Binder notes: a 70-residue minibinder against a DUF177 domain-containing protein

The site poses a mixed chemical problem. A greasy stretch, L131 to I136, runs beside a second patch around M88 and M111, and charged residues crowd both: E107, D109 and D128 are acidic, R92 and R127 basic. A binder has to bury oily side chains here without stranding a charge or setting like charges against each other. The target is a DUF177 domain-containing protein from candidate division TA06 bacterium. Every structure and every verdict on binding below was computed from modelled complexes; nothing was measured.

Target sequence: MVSKTCKQLKMDMSELRDGKAELEFDCSLDSLSLKRDIVDLDGNARAKMSIFNTGDGVDVRGSVSFVCYLVCSRCLRRYEMNRTERIMVYYRKAGAVPAFREIELSEADAMTYYYDDNVINLASSIRDAILLFIPIKPLCSPKCKGLCPICGQNLNQGRCSCSREMVGARWEALKKFKR

Starting binder sequence: MRRSRKTRRRIVMLVLRFALFAVYRGNGQPSPAQKENLREALEMLKNGDDFGLSKKERKAAIKVLEEVLQ

Predicted complex (target, then binder):
């Protein structure tokens, strides 16, 4: 078993001793081909991978740890997210690509990646794992109360003096325009 | 608004690939964070976003997501 830190998110198949290897990767935004406006990463992501030759391909199992900043969908506050999440993907030699061009929800569509020239490029699978763990709808808290629609007060920090009559009156006016 | 249509399609396709992997390979349950993304993708598909999927593919994607979320 070989455990090492690699800046180039790659593994040569010759590194598999008895069909296996253990590798650690220090993953910058650049090494993952990601920009900060997609993922506001704090420092580098850390990937720990156990890699196994299965005879018909290569299984990669492990974890990705990262810290990033997100903007809450309800109250718009910037908040920190710290995650360590499992990764499990499969690599096949490139000549095995399915003939179909449309999605068919089969084993070939599962988390399967391809390699050639005896080099496993892990950048794409680690990038995809990070993207998969980022919330589509980020919330700073599951019970975030959001902002007052009249004055913009963060309702998690207190209540404003805005009345329901003011909100209702505006809503009723909008209904008239939509009819 | 949120992310571009191309980025949303990429994320939904990743979510579907993960869901299919969970069902087909049988190796893992989604984490709570992953379950939230699966639910959001399911809601988007049910509310008429097709993400470039055919009617048949969309119906199949919904079934896979529902199965994983049970």

The starting binder laid its first helix along the site. In it, R17 hydrogen-bonded through its side chain to the backbone of D109, A110 and T112, R10 paired with D128 while sitting near R127, and R25 paired with E107. L14, F18, L20, F21 and Y24 supplied hydrophobic and aromatic contact. From the second helix, N37 hydrogen-bonded to the backbone of L132, I134 and I136, and Q34 lay against F133. Each round below was compared with the template, meaning the best design so far.

Round 1 was a quick pass on R17→F/N27→G, which was predicted to hurt binding. R17 had held three backbone positions and rested on A110 and M111, while N27, in the loop after the helix, touched M88. The model could not place the new side chains reliably. Phenylalanine cannot form side-chain hydrogen bonds, which probably mattered, but the two substitutions were not separated. The template stayed as it was.

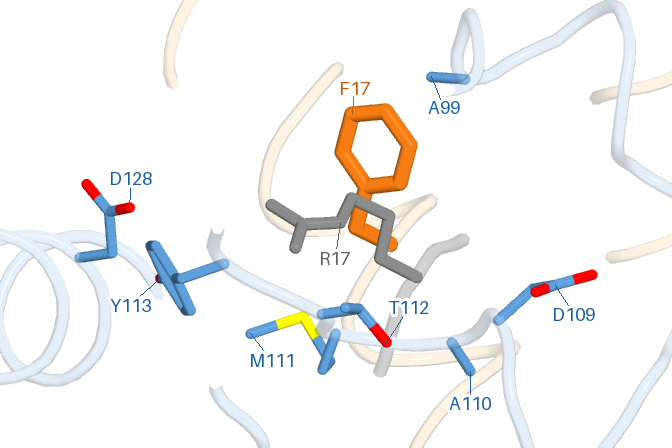
Close-up of R17→F, old side chain in gray and new one in orange, with target residues including D109, A110, M111, T112 and D128 in blue. Dashes in these pictures mark polar contacts in a single prediction; the text follows the consensus of the predictions, so the two can differ.

Round 2 had the binder take on R10→E/F21→I, and the predicted result was a loss of binding. R10 had paired with the target's D128, and F21 had covered M88 and M111. No trustworthy placement came back for either replacement. A likely factor is that glutamate put a negative charge where a positive one had faced D128. The pair was not kept.

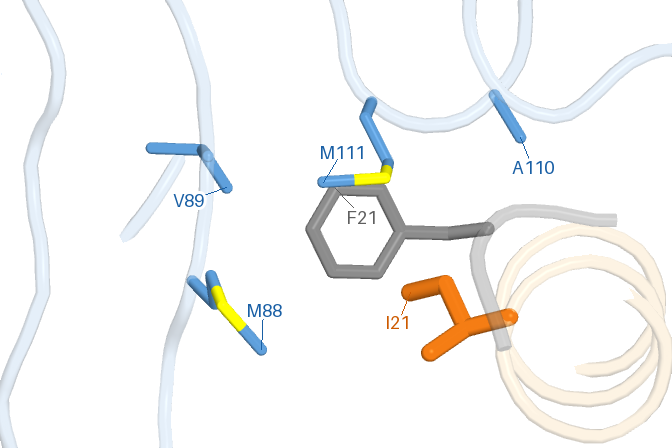
Close-up of F21→I with target residues M88, V89, A110 and M111.

Round 3 tried R2→I/R17→Y/L20→P. Carrying these, the modelled complex appeared less stable than the template. R2 had no steady contact to lose, but R17 held its backbone hydrogen bonds and L20 sat against L105 and D109. The new pose was again unreliable. Proline tends to disrupt a helix, and position 20 is inside one, so that substitution is a plausible culprit, though not an isolated one. The template was unchanged.

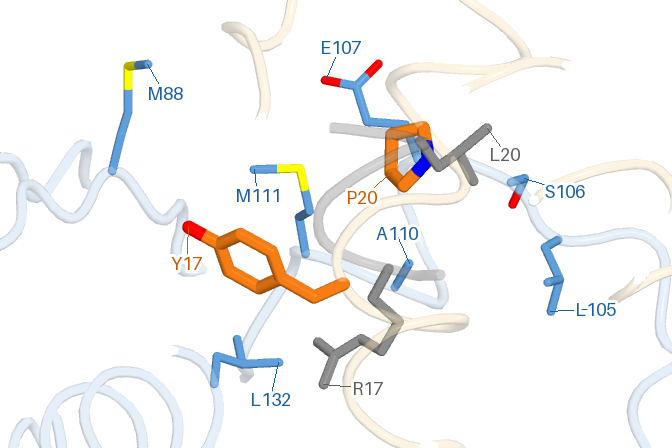
Close-up of R17→Y and L20→P with target residues including L105, A110, M111 and L132.

Round 4 was Q34→V/V64→I, and predicted binding to the target rose. At position 34, on the second helix, both the old glutamine and the new valine touched F133; residue 64 met the target in neither version. Valine is the less polar partner for a phenylalanine, which may explain the gain. R2 also picked up V71, while R17 lost its hydrogen bond at A110. Both substitutions were carried forward.

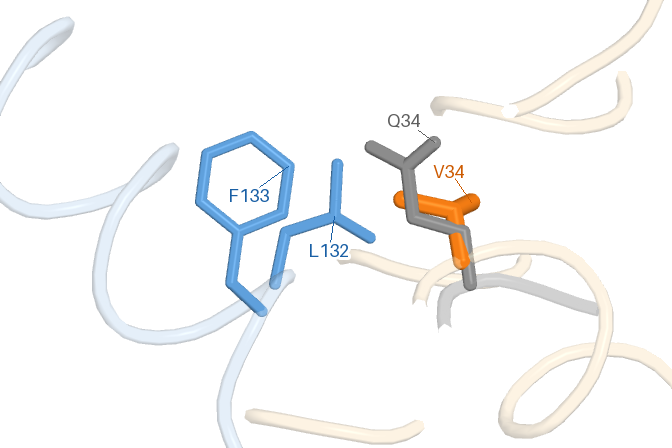
Close-up of Q34→V with target residues L132 and F133.

Round 5 was R10→H/F21→M, and binding-wise the variant was predicted to be impaired. In the new template R10 lay against L131, still near R127, and F21 touched M88, A110 and M111. H10 made only faint contact with D128 and L131, and M21 kept M111 alone. R17 gained M111, but R2 lost V71. Histidine is smaller than arginine and mostly uncharged near neutral pH, a probable reason for the weaker hold at position 10. The template stood.

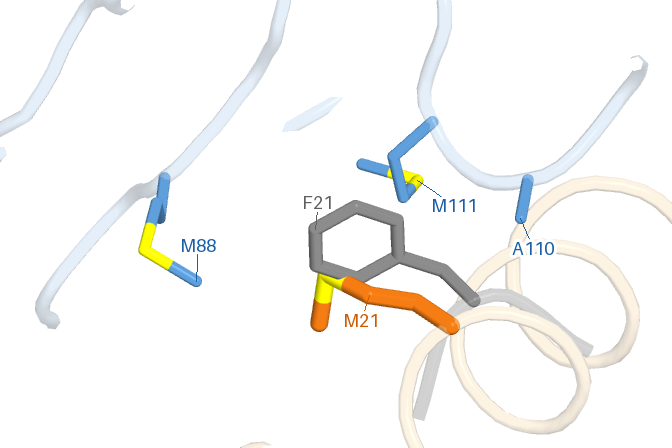
Close-up of F21→M with target residues M88, A110 and M111.

Round 6 was logged as R3→L/F21→M/A60→R, with the binder predicted to be likely tighter than the template. R3, near the start of the chain, had hydrogen-bonded to the backbone of P135 and I136; L3 instead nestled against I134, I136 and P138. M21 touched Y90 and M111, and R60 grazed L105. I11 gained I134 and R17 gained M111, while R2 lost V71. Leucine's oily side chain probably suits that patch, but credit cannot be divided among the three. All were carried forward.

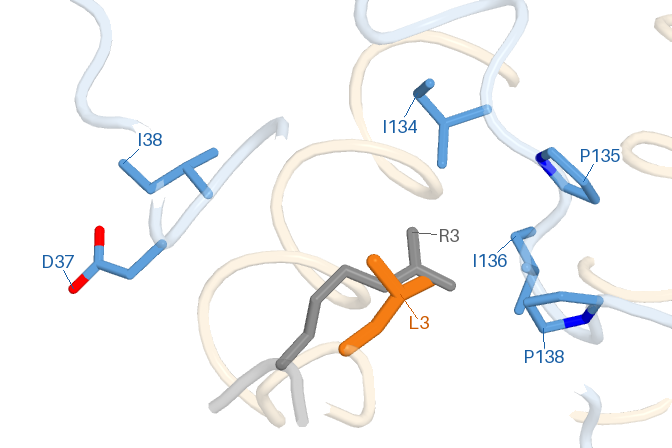
Close-up of R3→L with target residues including I134, P135, I136 and P138.

Round 7 was a quick pass on L3→K/F18→Y, which was predicted to be binding-neutral. K3 kept I134 but gave up I136 and P138. Y18 still covered L132, as F18 had, perhaps because the aromatic ring is common to both. E57 lost its contact with I103. The lost contacts would have suggested a penalty, so they do not explain the tie. With no gain, the template kept L3 and F18.

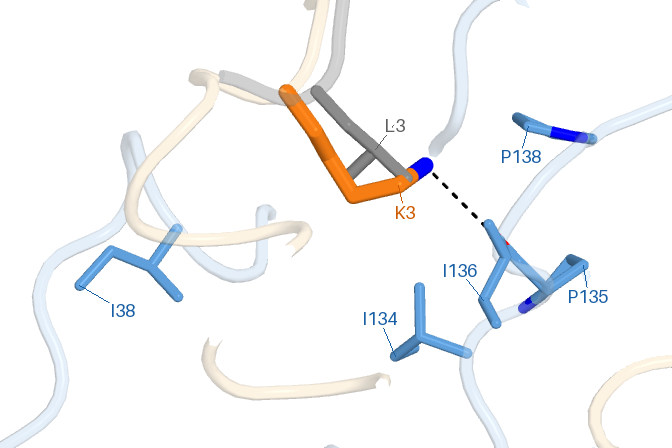
Close-up of L3→K with target residues including I134, I136 and P138.

Round 8 had the binder take on L20→K/R25→Q/L53→A, and the predicted result was a large loss of binding. L20 had been in contact with L105, S106, D109 and A110. R25 had lain along Y90 and paired with E107, despite R92 nearby, and L53 had only brushed I103. None of the replacements could be placed with confidence. Neutral glutamine cannot keep a salt bridge with E107, which may be part of the cost. All three were dropped.

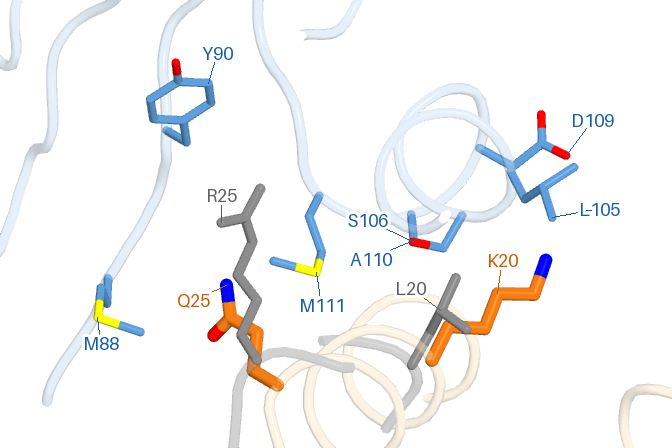
Close-up of L20→K and R25→Q with target residues including Y90, L105, S106, D109 and A110.

Round 9 tried R25→N/N27→G. Carrying these, the modelled complex appeared far less stable than the template. N25 lost Y90 and E107 and only skimmed A110; G27 lost the M88 contact that N27 had made. Nearby, L20 let go of A110 and Y24 of S106. Asparagine is both shorter than arginine and uncharged, a likely reason for the lost pairing, though the glycine may have contributed. The template was kept.

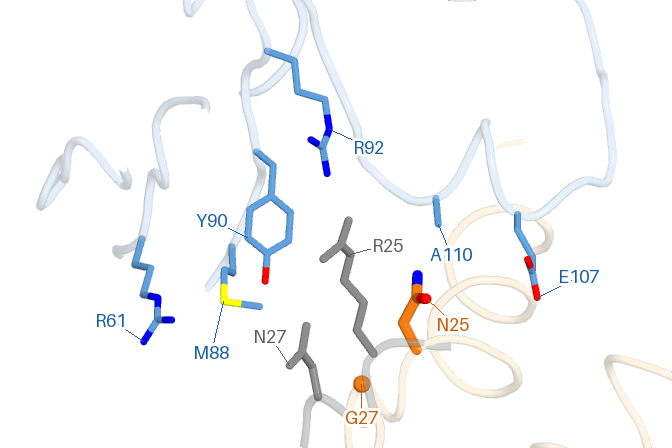
Close-up of R25→N and N27→G with target residues including M88, Y90, R92, E107 and A110.

Round 10 was G28→F/E67→K, and predicted binding rose. G28, in the loop after the first helix, had touched nothing steadily; F28 settled on M88. Residue 67 met the target neither before nor after. R2 also gained L76. The large aromatic ring probably added greasy contact that glycine, with no side chain, could not offer, though the pair was not split. Both substitutions entered the template.

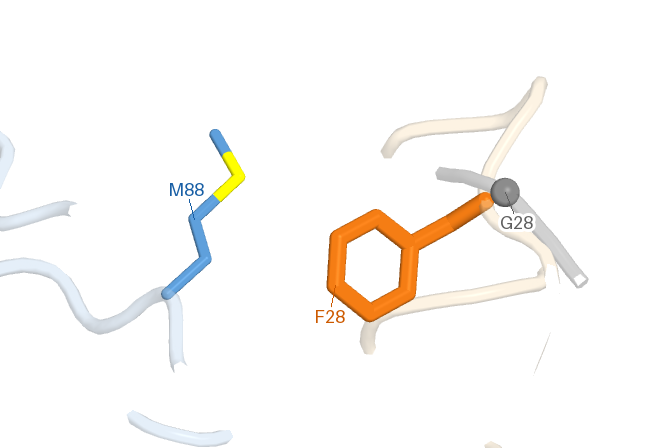
Close-up of G28→F with target residue M88.

Round 11 was V12→A/V15→I, and binding-wise the variant was predicted to be severely impaired. V12 had made slight contact with I136, and A12 made none that lasted. V15 had sat on L132, whereas I15 met I136 instead. R10 regained its salt bridge with D128 and M44 reached I136, yet R2 lost L76 and L3 lost both I134 and I136. Shrinking one side chain while enlarging another may have upset the fit along the helix. The template remained.

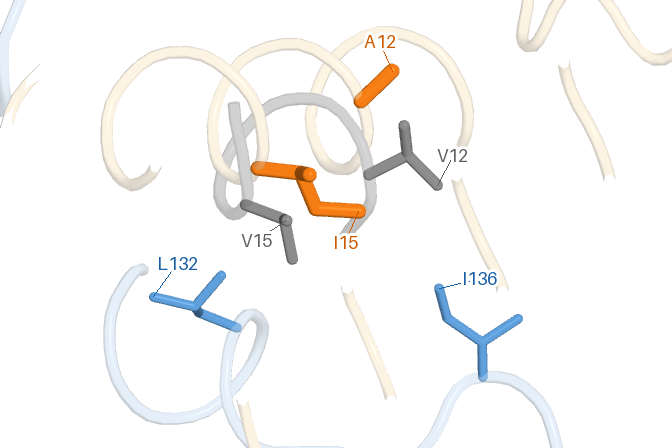
Close-up of V12→A and V15→I with target residues L132 and I136.

Round 12 was logged as T7→E/Y24→K, with the binder predicted to be likely far looser than the template. E7 touched I38 more firmly than T7 had. Y24 had covered S106 and E107, while K24 barely reached E107. R25 gained M88, but R2 lost L76 and L3 lost I134 and I136. Lysine has no aromatic ring to spread over the surface, a plausible part of the loss. Neither substitution was kept.

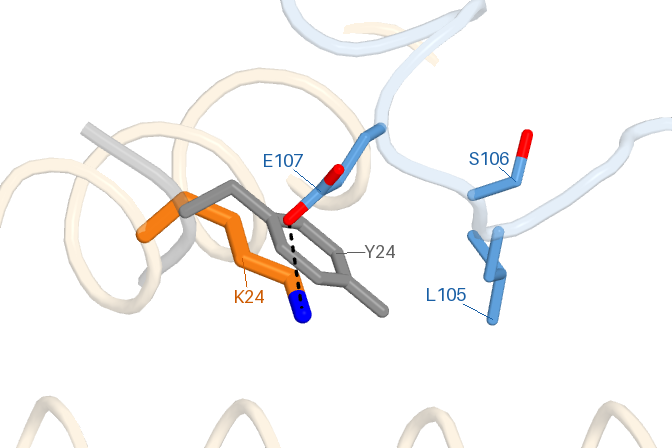
Close-up of Y24→K with target residues L105, S106 and E107.

Round 13 was a quick pass on T7→E/A41→L, which was predicted to hurt binding badly. E7 had only marginal contact with I38, much as T7 had. On the second helix, A41 had just touched I136 and L41 pressed against it properly. R10 paired with D128 again, but R2 lost L76 and L3 lost I134 and I136. The bulkier leucine may have crowded the area around I136 that L3 also used. The template did not change.

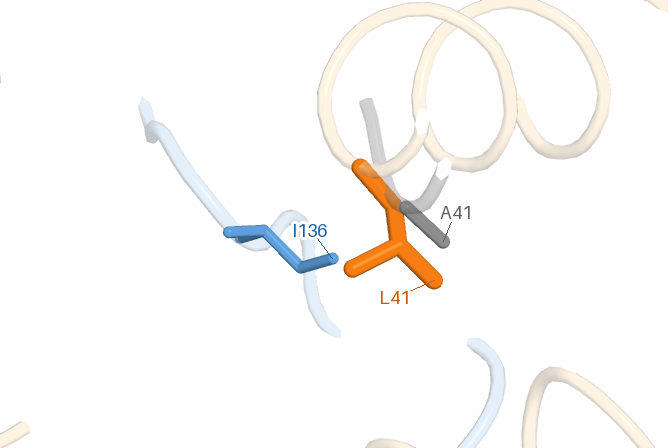
Close-up of A41→L with target residue I136.

Round 14 had the binder take on R10→H/E40→T, and the predicted result was a loss of binding. H10 still touched L131, and T40 kept the contacts with I136 and K137 that E40 had made. K56 even gained a salt bridge with E104. The listed contacts do not account for the decline. R10 and E40 were retained.

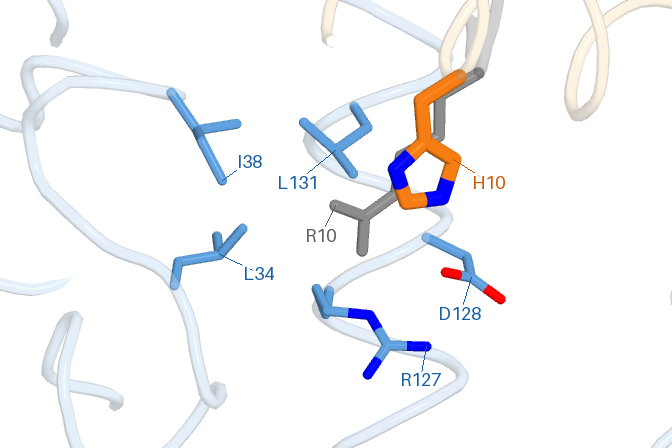
Close-up of R10→H with target residues L34, I38, R127, D128 and L131.

Round 15 tried R2→H/R10→H. Carrying these, the modelled complex appeared far less stable than the template. R2, near the chain start, had touched V71 and L76, and H2 kept only V71. H10 had faint contact with D128 and L131, and L20 lost D109. Histidine's shorter reach probably explains the thinner contacts at both positions. The template stood.

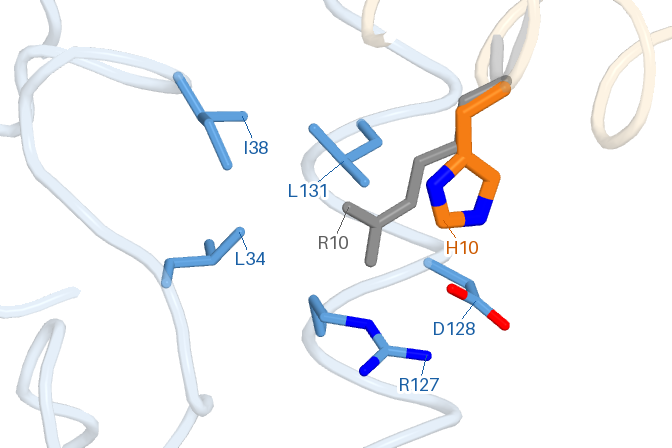
Close-up of R10→H with target residues L34, I38, R127, D128 and L131.

Round 16 was R2→H/M44→Q/F51→W, and predicted binding dropped sharply. H2 again held V71 but not L76. Q44 brushed I136 as M44 had, residue 51 met the target in neither form, and F28 gained I87. The lost L76 contact points the right way but seems small for so large a drop, so much of it is unexplained. None of the three was adopted.

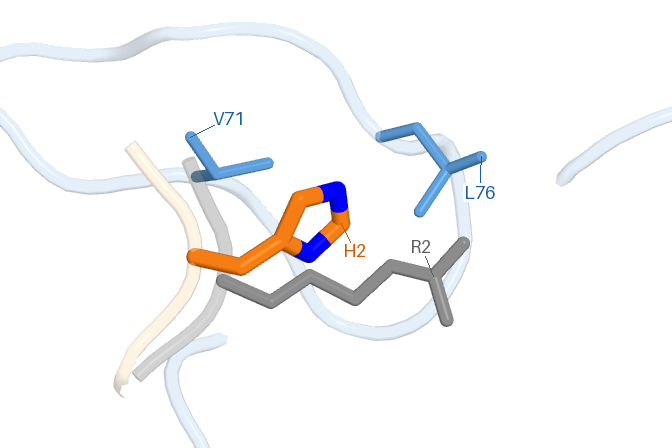
Close-up of R2→H with target residues V71 and L76.

Round 17 was R2→H/Y24→K, and binding-wise the variant was predicted to be impaired. H2 lost L76 once more. K24 made no steady contact, where Y24 had covered S106 and E107, and L20 lost D109 and A110. Replacing a broad aromatic side chain with a flexible charged one probably loosened this end of the helix. The template was unchanged.

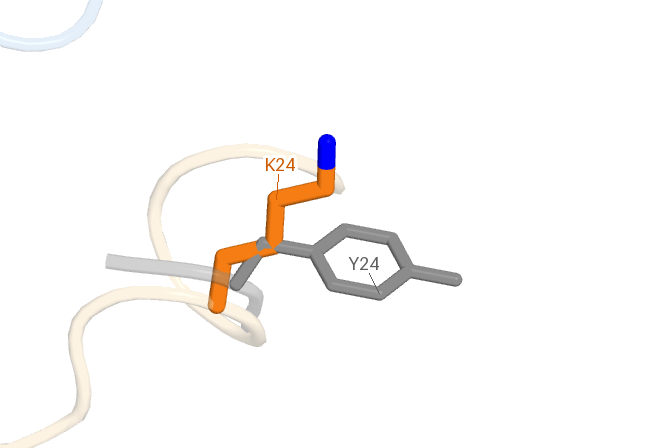
Close-up of Y24→K, with the old binder laid onto the new pose and no target residue close enough to be drawn.

Round 18 was logged as R10→H/Y24→K, with the binder predicted to be likely far looser than the template. H10 only grazed L131. K24 kept E107 but not S106. M44 gained I136, while R17 lost M111 and L20 lost D109 and A110. Both replacements gave up part of what the larger originals covered, a likely contributor. Neither was carried forward.

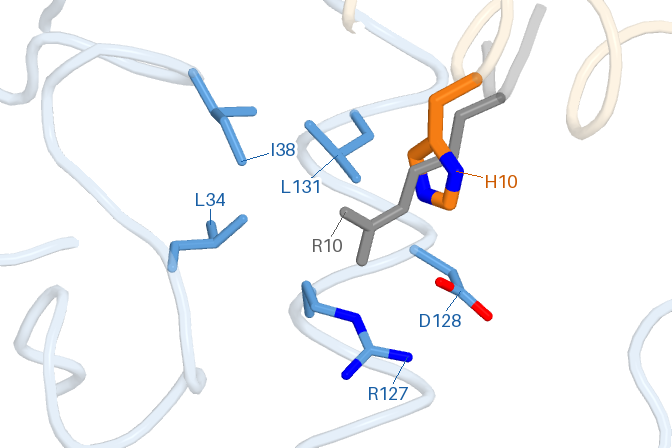
Close-up of R10→H with target residues L34, I38, R127, D128 and L131.

The overall best was therefore the template from round 10, carrying R3→L, F21→M, G28→F, Q34→V, A60→R, V64→I and E67→K. It was predicted to bind far better than the start.

Final binder sequence: MRLSRKTRRRIVMLVLRFALMAVYRGNFQPSPAVKENLREALEMLKNGDDFGLSKKERKRAIKILEKVLQ

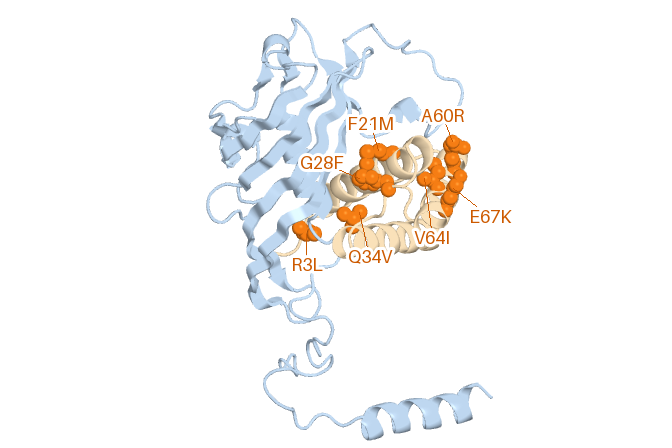
The whole final complex, target in pale blue and binder in pale orange, with the side chains that differ from the start as orange spheres.

What the predictions favor is a first helix that keeps its long and bulky side chains. Position 17 wants arginine, which reaches the target's backbone at T112 and pairs with D128 in the final model; both aromatic replacements came out worse. Position 10 also favors arginine, since glutamate and histidine lost in every combination. Position 20 favors leucine over proline or lysine, and position 24 tyrosine over lysine. Arginine at 25 beat glutamine and asparagine, although its pairing with E107 is absent from the final model. At position 2, arginine fared better than histidine, which lost L76 each time.

Greasy side chains appear to suit position 3 beside I134 and I136, position 28 over M88, and position 34 against F133. Lysine at 3 tied in company with another change, so that preference is soft. Position 21 is unsettled: methionine appeared in both a losing and a winning set. N37, never varied, holds the backbone of L132, I134 and I136 and looks worth keeping.

The predictions advise against trimming or neutralizing the arginines at 10, 17 and 25, putting proline inside the helix, or adding bulk near I136 at the expense of L3. Because substitutions always came in groups, each of these lessons is a lead to test singly, not a settled rule.